# Minibinder variants against a STAS/SEC14 domain-containing protein

Target, a STAS/SEC14 domain-containing protein: MTITQSDRSTGDILGFVVSGDVTKADYEVLTPAVEAAVEEHGEVKLMLDLTDFRWEKVGAWGADLRFGHEFHEKVARMAIVGHKKWEEGLAHLASPFYAREAAYFEDEDAAWAWLRS

Starting minibinder and first parent sequence: SEDEENEAEMRELARRFGDLARRYVEFRSRIVALYARVAGESPRARRDVEEGLRYLRLLVRILAQ

In silico complex, binder last:
Amino acid sequence: MTITQSDRSTGDILGFVVSGDVTKADYEVLTPAVEAAVEEHGEVKLMLDLTDFRWEKVGAWGADLRFGHEFHEKVARMAIVGHKKWEEGLAHLASPFYAREAAYFEDEDAAWAWLRS
Amino acid sequence: SEDEENEAEMRELARRFGDLARRYVEFRSRIVALYARVAGESPRARRDVEEGLRYLRLLVRILAQ
């Protein structure tokens, strides 16, 4: 399982841990969880832990585009946690497609604190 | 085939989303380029880049139609 929901998820703040290669099937975990939270709260905040992320396979790109289109205006904040320089670059390029506001963190606890603020 | 399924999906997305699909292709082109610069000589990363470029060339062709 490449994407799993974090046990630190609470209320309108959802965390996901991404490890290895993301495929189309991973959106079967991500999309229903976000959809349910948006239905309950109207608007959500996301934490994406990319510390073990490797790559997103091309077969996932259609599902990813649909995800961004569906939820972009419903995601108020997105915190991206990572350690690699290219993950920071990826976060800056990707943020406009997924959230109204985004920030990159190397410290997971700082990311959660920002989302609660 | 998987390529045929991906192509069919992108044709549907291009029809449905228009300019958003075009901007997404540009965004993915930049991500592939960024990954290529930092992936080094890893055979696995090289295959991912080549696959991404092939898929992007297909998407550009579809969107030009």

All structures and binding outcomes described here were predicted by computation, and none was measured.

1. The mutation Y55F was predicted to make binding far weaker. Binder Tyr55, on helix 3, had rested against target Val58 and Trp61, and the variant could not be placed reliably on the target. Phenylalanine lacks only the hydroxyl, which had no modelled hydrogen bond to the target, so the contacts did not explain the loss.

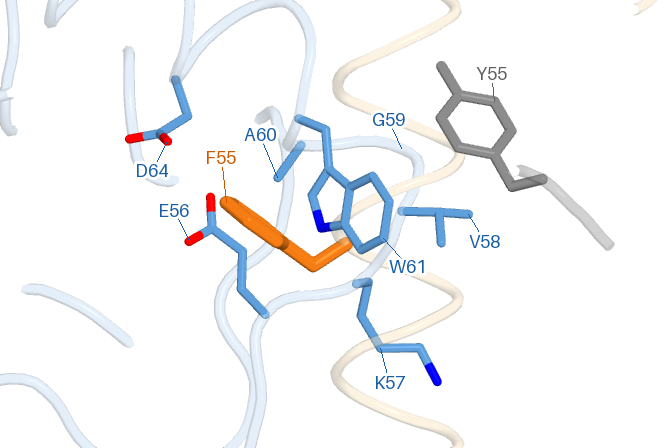
Y55F laid onto the parent's pose near target Val58 and Trp61, with the old side chain gray, the new one orange and target residues blue. Dashes in these pictures mark polar contacts in a single prediction; a bond that most other predictions lack is treated as absent in the text.

2. The G52I variant's engagement with the target was predicted to fade. Binder Gly52, on helix 3, had only grazed target Val58 and Trp61, whereas isoleucine pressed against both and against Trp55. However, binder Val32 lost contact with target Trp61, and binder Asp48 lost its salt bridge to target Lys57. The added bulk probably disturbed the surrounding fit.

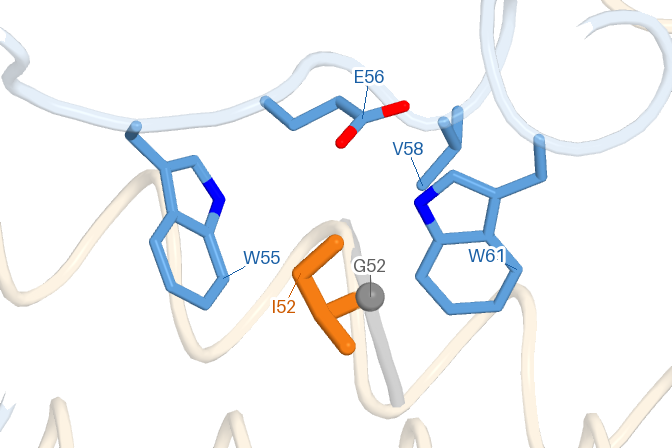
G52I with target Trp55, Glu56, Val58 and Trp61.

3. Following L34M, the modelled complex was about equally stable. Methionine lay against target Trp86 and Gly89 just as leucine had, suggesting that this helix 2 site accepted either hydrophobic side chain. The parent sequence kept Leu34.

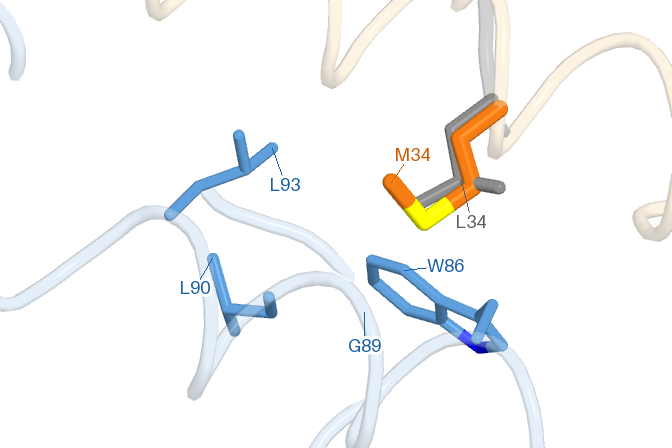
L34M with target Trp86, Gly89, Leu90 and Leu93.

4. The expected effect of R28L on affinity was detrimental. Binder Arg28, on helix 2, had formed salt bridges with target Glu56 and Asp64 while leaning on Trp61. Leucine preserved the tryptophan contact but offered the acidic residues no positive charge, which probably accounted for the decline.

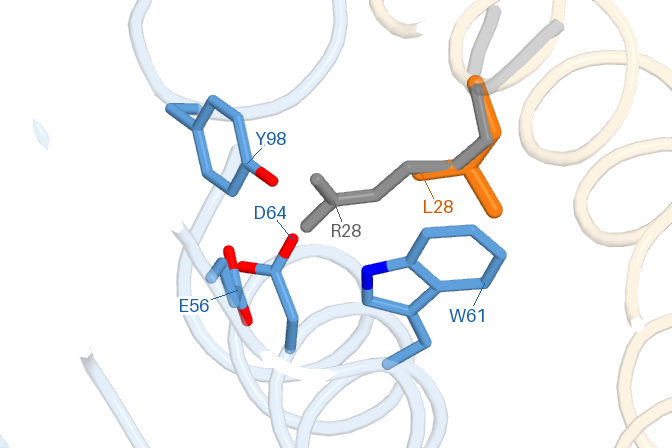
R28L with target Glu56, Trp61, Asp64 and Tyr98.

5. Given G52K, the binder was predicted to bind worse. Lysine reached target Trp55, Val58 and Trp61, and binder Leu59 gained contact with Trp61. In exchange, binder Ile31 and Val32 came away from target Trp55 and Trp61, respectively, and binder Tyr35 lost its hydrogen bond to target Arg54. As with isoleucine, a large residue in place of glycine seemed to crowd out existing interactions.

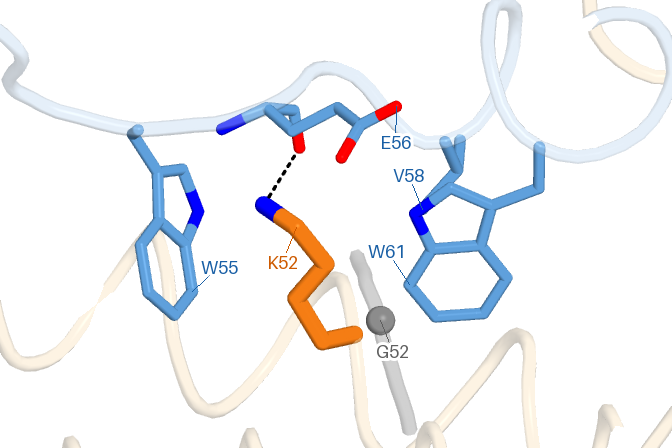
G52K with target Trp55, Glu56, Val58 and Trp61.

6. The R28K variant was computed to bind on par with the parent sequence. Lysine retained the salt bridges to target Glu56 and Asp64 and the contact with Trp61. Together with step 4, this suggested that positive charge mattered more than arginine's particular shape. Binder Arg28 stayed.

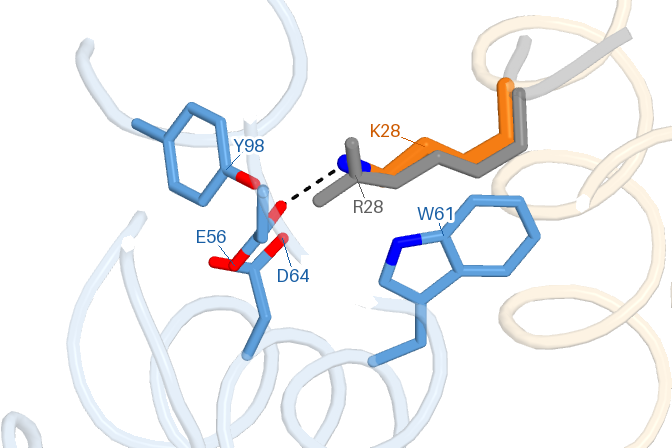
R28K with target Glu56, Trp61, Asp64 and Tyr98.

7. Together, L13R, F27G and L56Y made predicted binding far weaker, leaving no dependable binding arrangement. Binder Leu13 had touched target Gly62, Leu65 and Arg66; binder Phe27 had sat among target Leu93, Ala94, Phe97 and Tyr98; and binder Leu56 had met target Trp61. Removing a ring from a hydrophobic patch, adding positive charge near an arginine or enlarging a packed side chain could each have hurt, but none was tried alone.

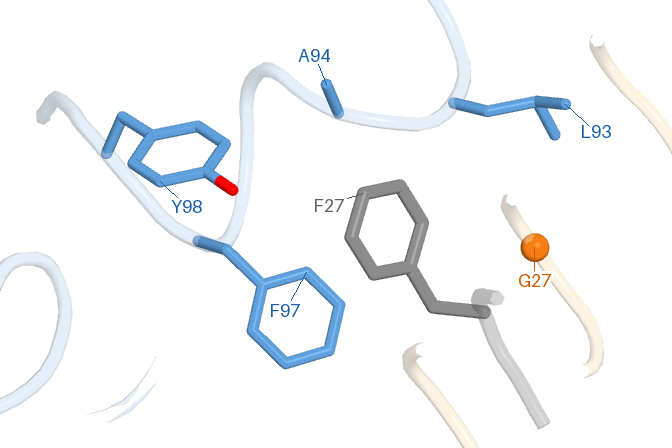
F27G laid onto the parent's pose, with target Leu93, Ala94, Phe97 and Tyr98.

8. The Y35R variant's predicted engagement with the target fell sharply. Binder Tyr35, on helix 2, had hydrogen-bonded to target Arg54 and nestled against Trp55 and Trp86, while the variant's placement was uncertain. Arginine probably matched the tryptophans less well than an aromatic ring, and may also have been repelled by target Arg54.

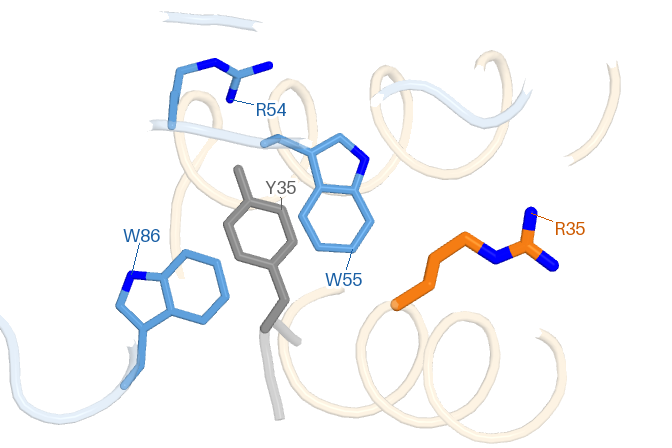
Y35R laid onto the parent's pose, with target Arg54, Trp55 and Trp86.

9. Following Y35E, the complex was predicted to be far less stable, again without a trustworthy placement. Glutamate could in principle pair with target Arg54, yet both charges had now fared badly here. The likelier shared cause was loss of the tyrosine's fit against target Trp55 and Trp86.

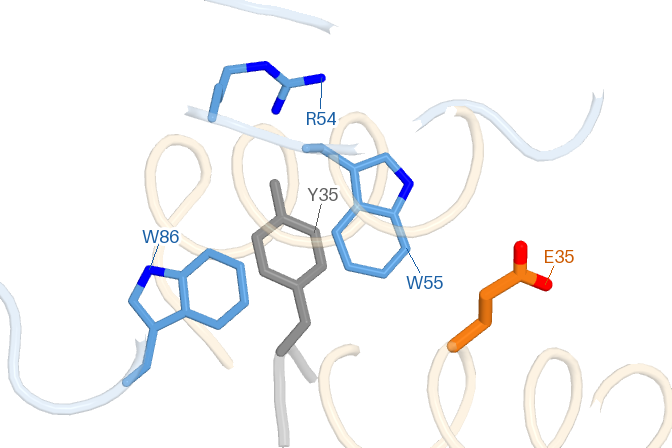
Y35E laid onto the parent's pose, with target Arg54, Trp55 and Trp86.

10. Essentially no effect on affinity was expected from E51A. Binder Glu51, on helix 3, had formed a salt bridge with target Lys57 and contacted Val58. Alanine gave up the bridge and only brushed the valine, while binder Arg44 ended up near the like charge of target Lys57. The bridge thus appeared dispensable, although the mutation was not kept.

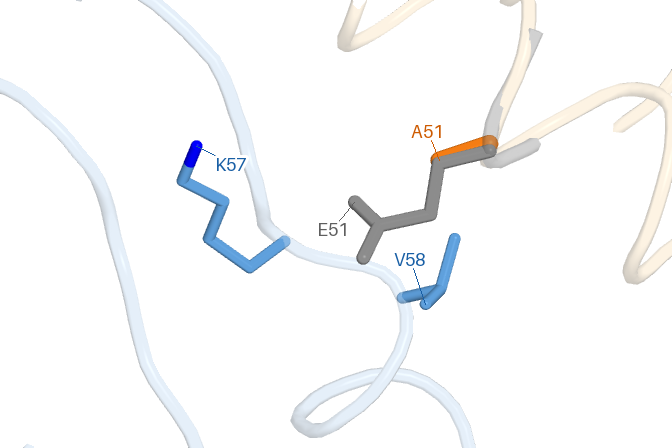
E51A with target Lys57 and Val58.

11. Given R30V, Y35M and Y55K, the binder was predicted to bind far worse, and no convincing complex emerged. Binder Arg30 had lain against target Leu93, while the binder's Tyr35 and Tyr55 had between them covered target Trp55, Trp86, Val58 and Trp61. Losing aromatic packing was a plausible cause, consistent with steps 8 and 9, but no single mutation could be blamed.

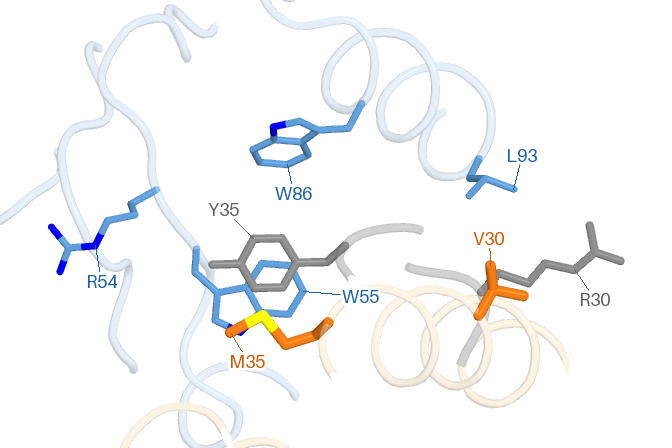
Y35M and R30V with target Arg54, Trp55, Trp86 and Leu93.

12. The V60S variant was computed to bind more tightly and became the parent sequence. Neither valine nor serine at this helix 3 position made lasting contact with the target. Elsewhere, binder Glu9 lost its salt bridge to target Lys24, and binder Leu13 withdrew from target Leu65 and Arg66. These changes did not explain the gain.

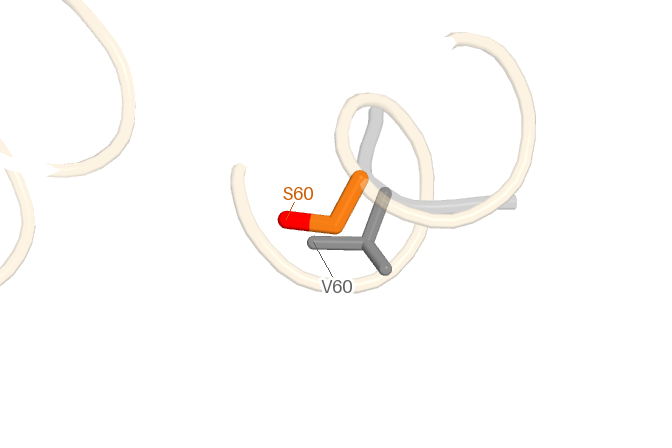
V60S, with no target residue close enough to be drawn.

13. The mutation A39E made predicted binding stronger and was carried forward. Binder Ala39, on helix 2, had made no consistent target contact. Glutamate lightly touched target Lys84 and Trp86, and binder Ile31 gained contact with that tryptophan. Attraction to the lysine or closer packing nearby may have helped, though no new salt bridge was modelled.

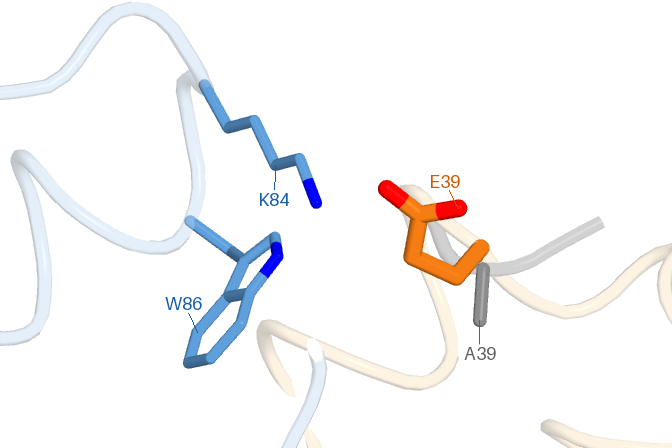
A39E with target Lys84 and Trp86.

14. With M10A, V38Y and Y55F, predicted engagement intensified, and all three entered the parent sequence. Binder Tyr38, on helix 2, kept valine's contact with target Trp86 and extended to Lys85. Binder Phe55 met target Val58 and Trp61 as tyrosine had, and binder Val32 regained contact with Trp61. Binder position 10 had no persistent target contact before or after. The broader reach of Tyr38 may have contributed, but was not isolated. Y55F, so damaging in step 1, was tolerated in this background.

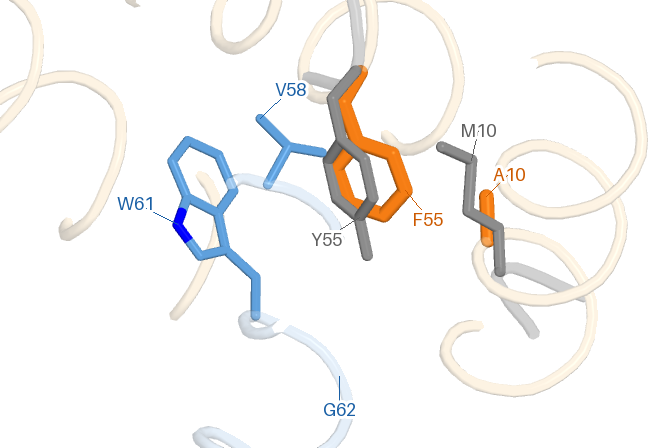
Y55F and M10A with target Val58, Trp61 and Gly62.

15. The expected effect of E26A, E41D and R44E on affinity was negligible, and they were not kept. Binder positions 26, on helix 2, and 41, in a loop, remained without regular target contacts. Binder Arg44, on helix 3, had paired with target Asp21 while lying against the positive Arg54. Glutamate reversed this, pairing with target Arg54 beside the negative Asp21, so the trade may have evened out.

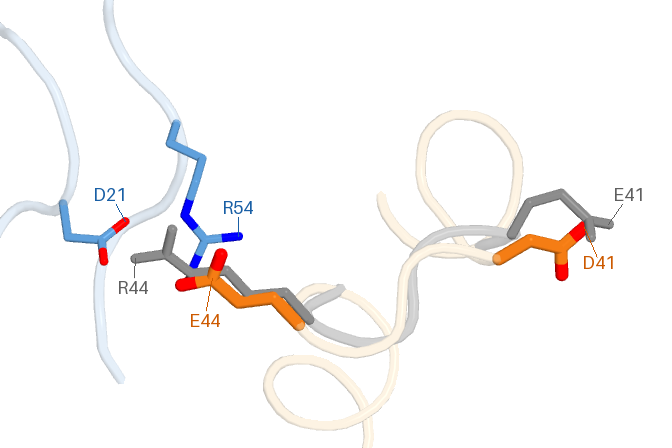
R44E and E41D with target Asp21 and Arg54.

16. Given Y38I, the binder was predicted to bind far worse, so it kept Tyr38. Isoleucine still touched target Trp86 but no longer reached Lys85. Binder Ile31 shifted from target Trp55 and Trp86 to Leu93, and binder Leu34 also lost Trp86. The shorter, branched side chain apparently unsettled packing along helix 2, although the similarly branched valine had supported those neighbouring contacts in an earlier background.

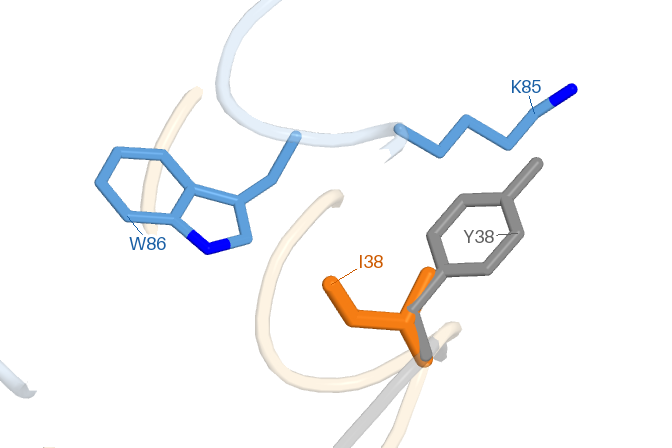
Y38I with target Lys85 and Trp86.

The best design overall came from step 14. It carried M10A, V38Y, A39E, Y55F and V60S, had a confidently modelled interface and was predicted to bind far better than the start.

Final sequence: SEDEENEAEARELARRFGDLARRYVEFRSRIVALYARYEGESPRARRDVEEGLRFLRLLSRILAQ

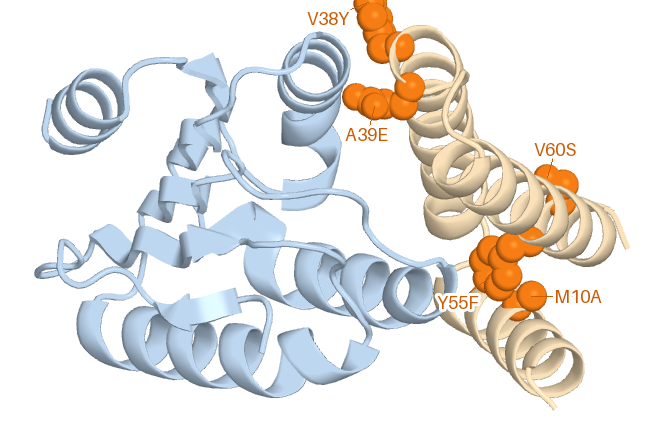
The whole final complex, with the target pale blue, the binder pale orange and side chains that differ from the start as orange spheres.

The predictions favored a binder that covered the target's Trp55, Trp61 and Trp86 with aromatic and aliphatic side chains. Binder helix 2 carried most of the interface, with tyrosine preferred at position 35, tyrosine over isoleucine at 38, and either leucine or methionine at 34. Binder position 28 called for a positive charge facing target Glu56 and Asp64. Binder Leu20, Tyr24 and Phe27 gathered around target Phe97, and binder Ile31 and Val32 met the tryptophans, though none of these was varied alone. The predictions also favored binder Glu39 near target Lys84 and, for unclear reasons, binder Ser60.

The binder changes to avoid, on these predictions, were bulk in place of Gly52, either charge in place of Tyr35, and loss of the positive charge at position 28. Binder position 55 held an aromatic ring in every parent sequence, but phenylalanine was acceptable there only alongside other mutations. The charges at binder positions 44 and 51 appeared to leave more freedom.